An antibody Fv against a bacterial MPN domain-containing protein

The site on this bacterial MPN domain-containing protein posed a problem of mixed chemistry. Its loops, helices and strands presented nonpolar side chains among charges of both signs, so a binder had to cover the former while finding partners for the polar groups it shielded from water.

Target sequence: MYIKCNSNIKVFDCESVAKVFYEVLKNECEVDQTKEHFWAMGLNTKNRVLYLELISLGTLTEGLVHPREVFKSAILKSVCSLIFCHNHPSGESKPSDQDITVTRTLKKGGEILGIKILDHIILGKNDVFSFAREGMLGG

Starting antibody: VH: QVQLQQPGAELVKPGASVRLSCKASGYTFTYYYMYWVRQRPGQGLQSIGGILPKNGEANFNERFKTKATLTVDKSSSIAYLQLNSLTSEDSAVYYCTRNGSSGYLPVYGYWGQGTLVTVSA VL: DIQMTQTTSSLSASLGDRVTISCRASQDINEKVNWYQQKPDGTVKLLIYYLDILQSGVSSRFSGSGSGTDYSLTIKNLEQEDIATYFCQQTLTQPATFGGGTKLEIK

All structures were predicted and all outcomes came from scoring their interfaces, so nothing was measured. Antibody residues carry H: or L: for the heavy or light chain and are numbered sequentially along each chain, while target residues have no prefix. A script made each variant from the best design so far, called the parent sequence.

In the starting model, H:Tyr104 of CDR-H3 lay against Phe12, Asp13, Val17, Ile83, Leu118 and Asp119. The light chain also covered Phe12, using L:Tyr49, L:Tyr50 and L:Ile53, while L:Glu31 and L:Asp52 formed salt bridges with Lys46 and Lys10, respectively.

The first variant combined L:K32D with L:Y49N, and predicted binding was greatly reduced. L:Lys32 had hydrogen-bonded to Asn47 and the Thr45 backbone, and the framework residue L:Tyr49 had rested on Phe12. No reliable complex emerged, but aspartate cannot replace lysine as a donor, and asparagine offers little nonpolar surface, so either edit could have been responsible.

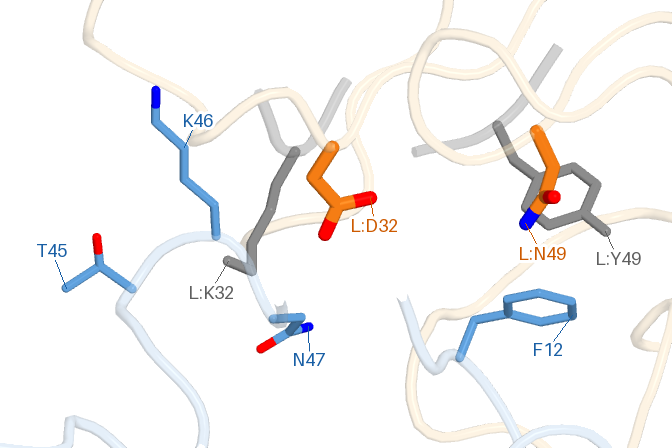
L:K32D and L:Y49N near Phe12, Thr45 and Asn47, with old side chains in gray, new ones in orange and target residues in blue. Each close-up shows one of several predicted models, with close polar atoms joined by dashes; the text follows the consensus of the predictions, so the two can differ.

With H:Y31A and H:Y104N, predicted affinity decreased sharply. H:Tyr31 in CDR-H1 had touched Arg133 and hydrogen-bonded to Glu134. H:Tyr104 had supplemented its packing with hydrogen bonds to Asp119 and, backbone to backbone, Phe12. The variant could not be placed with confidence, plausibly because small side chains could not fill the space left by the rings.

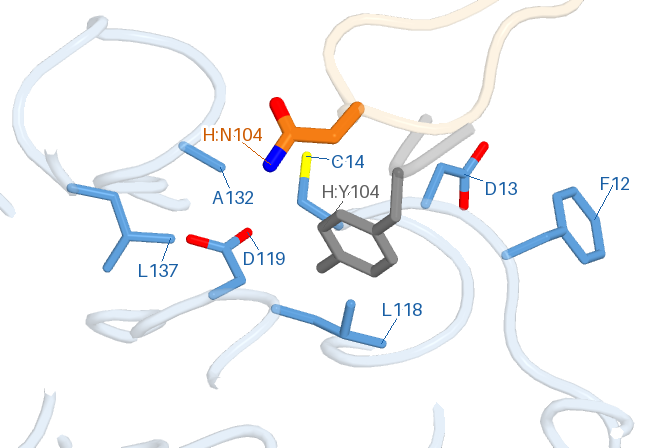
H:Y104N overlaid on the parent's pose, beside Phe12, Leu118 and Asp119.

Pairing H:K54L with L:K32P gave a design far inferior by the score. Leucine could not keep the salt bridge from H:Lys54 to Glu134, and proline lacked the donor group of L:Lys32 and may have distorted CDR-L1. The new geometry was too uncertain to separate these effects.

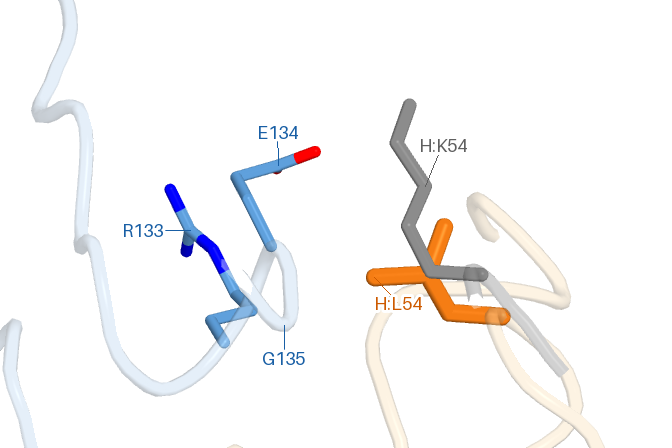
H:K54L beside Arg133, Glu134 and Gly135.

After H:G103M and L:Y49V, the modelled interface deteriorated severely. H:Gly103 had only grazed Phe12 and Asp13, but methionine may have crowded or reshaped CDR-H3, while valine removed a ring from beside Phe12. Without a dependable pose, both explanations remained conjecture.

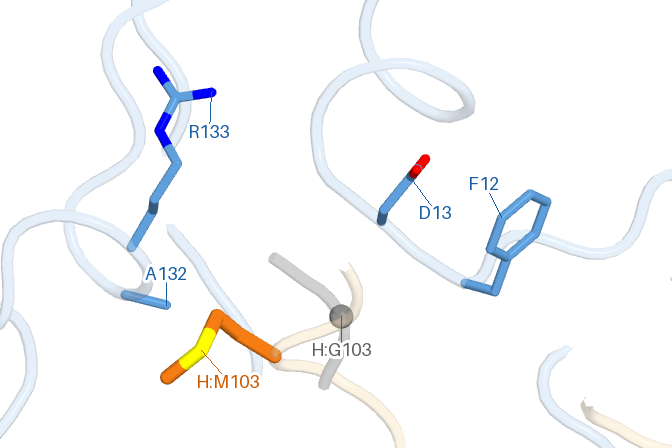
H:G103M near Phe12, Asp13, Ala132 and Arg133.

The edits H:Y31D, H:Y104R and L:Y49F together greatly reduced predicted binding. No trustworthy arrangement was found. Aspartate may have been repelled by Glu134, and arginine, although complementary to Asp119, would have brought charge among Val17, Ile83 and Leu118. The milder change beside Phe12 could not be judged separately.

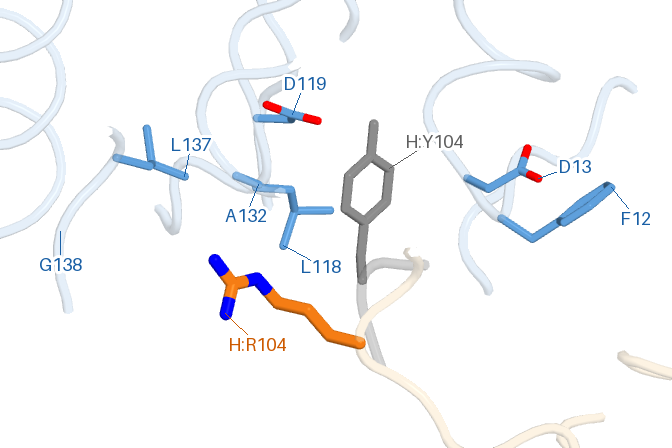
H:Y104R near Phe12, Asp13, Leu118 and Asp119.

A variant carrying H:Y104A and L:Y49R showed a large decrease in predicted affinity. Its binding mode was unresolved, but both edits took aromatic neighbours from Phe12, and alanine could not preserve the side-chain bond to Asp119. The starting design remained the parent sequence.

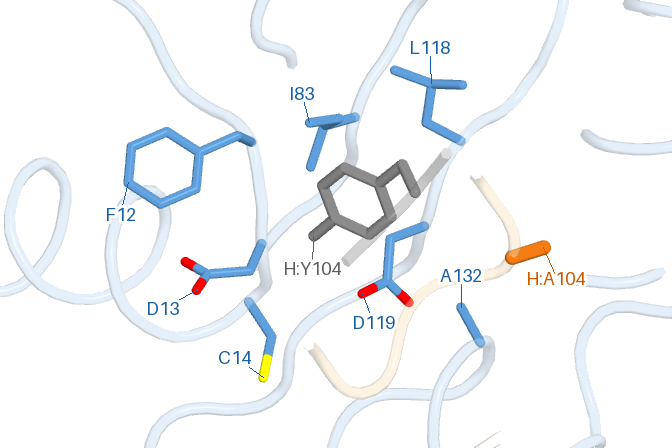
H:Y104A superimposed on the parent's pose, among Phe12, Ile83, Leu118 and Asp119.

With H:Y31R and H:K54V, the modelled interface improved, and both edits entered the parent sequence. The salt bridge to Glu134 passed from H:Lys54 to H:Arg31, while H:Val54 still packed against that glutamate. Elsewhere, H:Ser101 gained a hydrogen bond to Asp13. The new arrangement apparently outweighed the cost of placing H:Arg31 against the similarly charged Arg133.

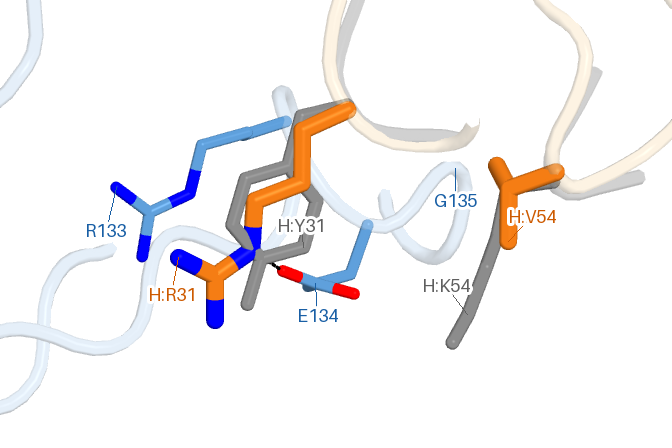
H:Y31R and H:K54V beside Arg133, Glu134 and Gly135.

Introducing H:L52K and H:G100P increased predicted affinity, and both were carried forward. Where leucine had merely brushed the target, H:Lys52 in CDR-H2 donated a hydrogen bond to the Ala132 backbone. H:Pro100, like the glycine before it, made no persistent contact, though it may have stiffened CDR-H3. The gain came despite H:Asn55 losing a bond to the Gly135 backbone and H:Tyr104 losing contact with Val17.

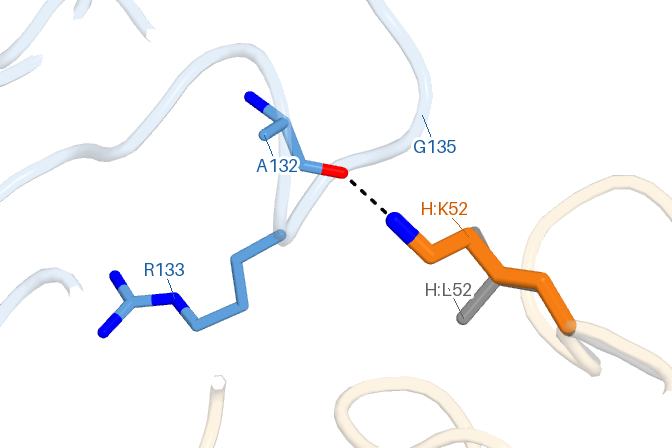
H:L52K near Ala132, Arg133 and Gly135.

The combination of H:S101R and L:L51E was far inferior by the score. H:Arg101 still touched Asp13 but lost the serine's hydrogen bond and formed no salt bridge. Both L:Glu51 and L:Glu31 paired with Lys10, yet L:Ile53 lost its packing there and H:Lys52 released Ala132. The added charge pairs seemingly did not repay these losses.

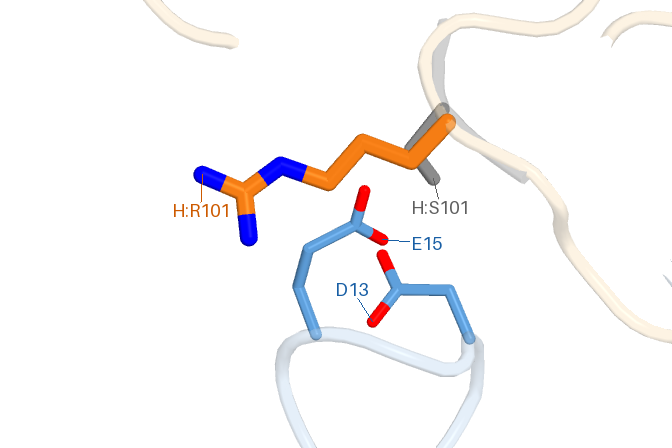
H:S101R beside Asp13 and Glu15.

When H:R31Q accompanied L:Y50N, predicted binding was reduced. Glutamine replaced the salt bridge to Glu134 with a neutral hydrogen bond. L:Asn50 in CDR-L2 kept its backbone bond to Lys10 but no longer covered Phe12. Either loss could have mattered.

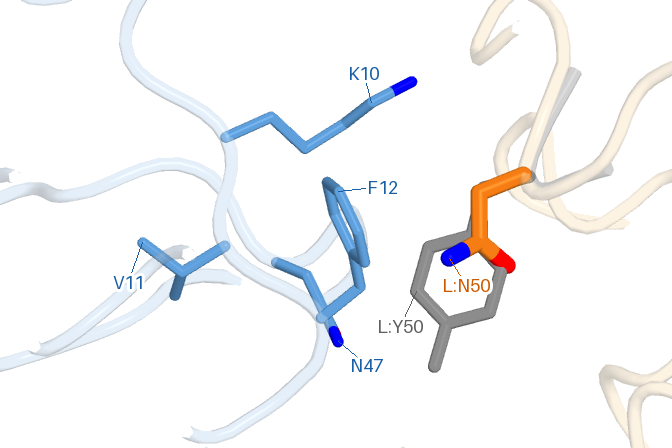
L:Y50N near Lys10, Phe12 and Asn47.

Under H:R31Q, H:V54Y and L:Y50W, the modelled interface deteriorated greatly. The Glu134 salt bridge again became a hydrogen bond, and H:Tyr54 lay against Gly135 instead of Glu134. L:Trp50 retained Phe12 and reached Asn47, but H:Lys52 lost its bond to Ala132 and L:Asn30 its packing against Thr45. The larger rings may have shifted the fit.

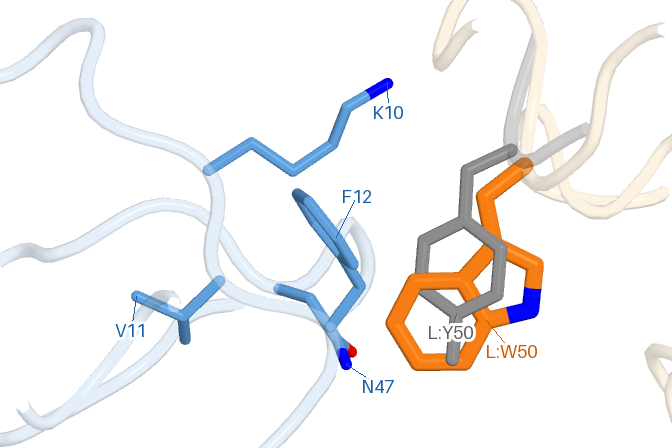
L:Y50W beside Lys10, Phe12 and Asn47.

The pair L:Y49L and L:L51F decreased predicted affinity steeply. Leucine replaced a ring that had met Phe12, and phenylalanine added bulk where L:Leu51 had only skimmed Lys10. The complex was too poorly defined to reveal the cause.

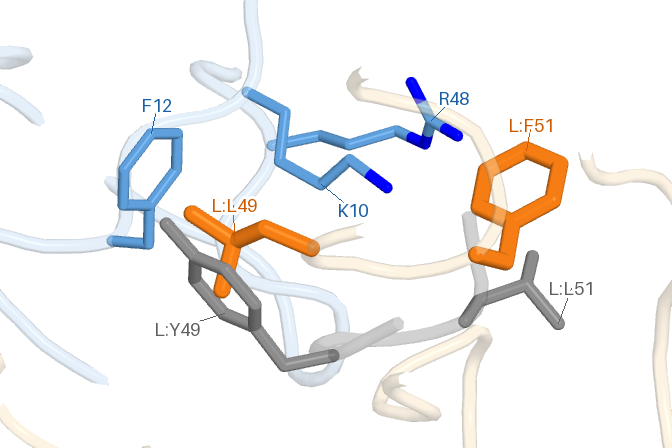
L:Y49L and L:L51F near Lys10, Phe12 and Arg48.

With L:Y49H and L:I53L, predicted binding was essentially unchanged, and the parent sequence was retained. Histidine still lay against Phe12, and leucine against Lys10 and Phe12. Another flat ring and a similar aliphatic group apparently sufficed.

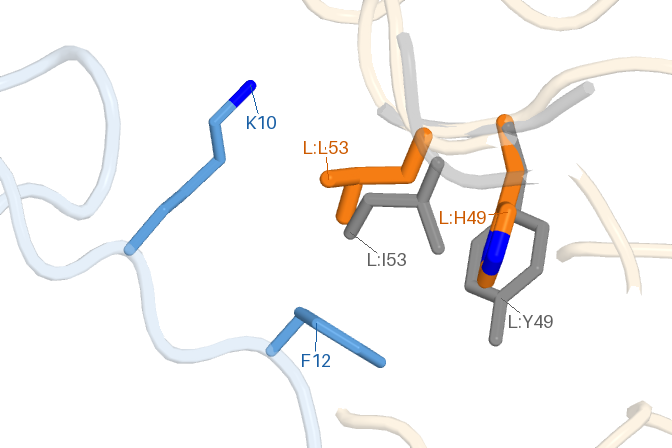
L:Y49H and L:I53L beside Lys10 and Phe12.

The variant bearing H:E57Y, H:S102A and L:L92E was superior by the score and became the parent sequence. H:Tyr57 reached Gly139, whereas glutamate had made no lasting contact. H:Ala102 kept the packing against Arg133 and added a main-chain hydrogen bond with Cys14, perhaps through a small adjustment of the loop. L:Glu92 made only a glancing new contact with Thr45. In addition, H:Asn55 regained its bond to Gly135, and L:Asn30 bonded to Thr45 and packed against Lys46. No single edit could be credited.

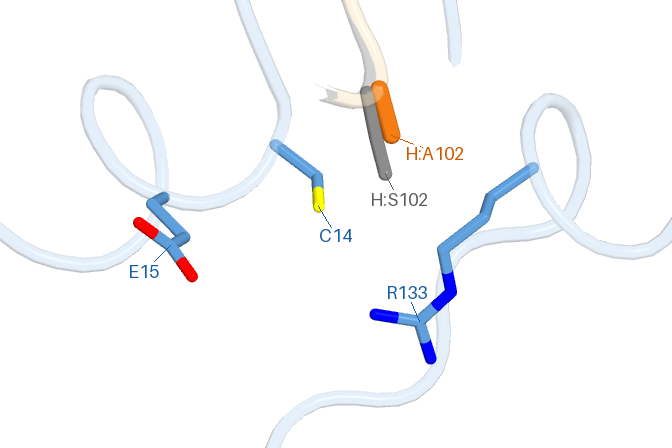
H:S102A near Cys14, Glu15 and Arg133.

Combining H:R31G, L:Y50F and L:L51F decreased predicted affinity. Glycine gave up the Glu134 salt bridge and most contact with Arg133. L:Phe50 preserved the tyrosine's contacts with Lys10 and Phe12, and L:Phe51 only brushed Lys10 and Arg48. Loss of the arginine was therefore the likeliest cause, although it was not isolated.

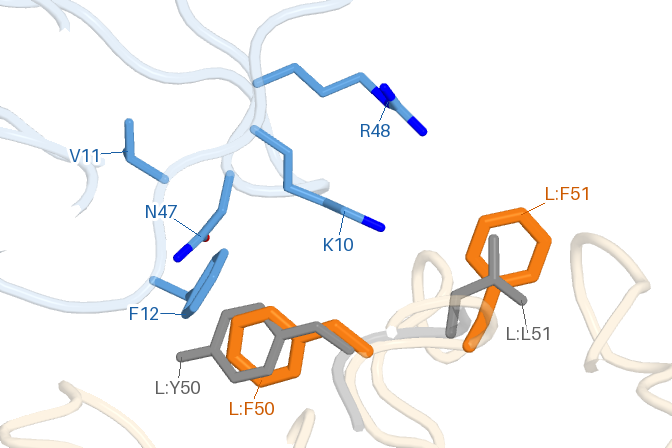
L:Y50F and L:L51F near Lys10, Phe12 and Arg48.

The best design overall carried H:Y31R, H:L52K, H:K54V, H:E57Y, H:G100P, H:S102A and L:L92E. It was far superior to the start by the score, and its interface was predicted with confidence.

Final antibody: VH: QVQLQQPGAELVKPGASVRLSCKASGYTFTRYYMYWVRQRPGQGLQSIGGIKPVNGYANFNERFKTKATLTVDKSSSIAYLQLNSLTSEDSAVYYCTRNPSAGYLPVYGYWGQGTLVTVSA VL: DIQMTQTTSSLSASLGDRVTISCRASQDINEKVNWYQQKPDGTVKLLIYYLDILQSGVSSRFSGSGSGTDYSLTIKNLEQEDIATYFCQQTETQPATFGGGTKLEIK

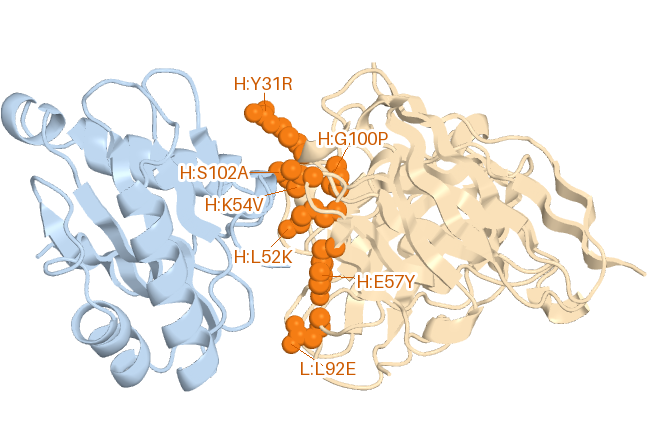
The final complex, with the target in pale blue, the antibody in pale orange and side chains that differ from the start as orange spheres.

For this target, the predictions favored an aromatic centre with polar contacts around it. H:Tyr104 supplied both nonpolar packing and a hydrogen bond to Asp119, while rings at L:49 and L:50 and an aliphatic residue at L:53 covered Phe12. On the light-chain side, the best models kept a donor at L:32 for the Thr45 backbone and acids at L:31 and L:52 facing Lys46, Arg48 and Lys10. On the heavy-chain side, they favored arginine at H:31 for Glu134, compact valine at H:54, lysine at H:52 for backbone carbonyls, tyrosine at H:57, and small residues at H:101 and H:102. Because edits always came in groups, these preferences were inferences. With the same caution, the predictions argued against replacing H:Tyr104 or L:Lys32, stripping rings from around Phe12, leaving Glu134 without a positive partner, or adding bulk at H:54, H:101, H:103 or L:51.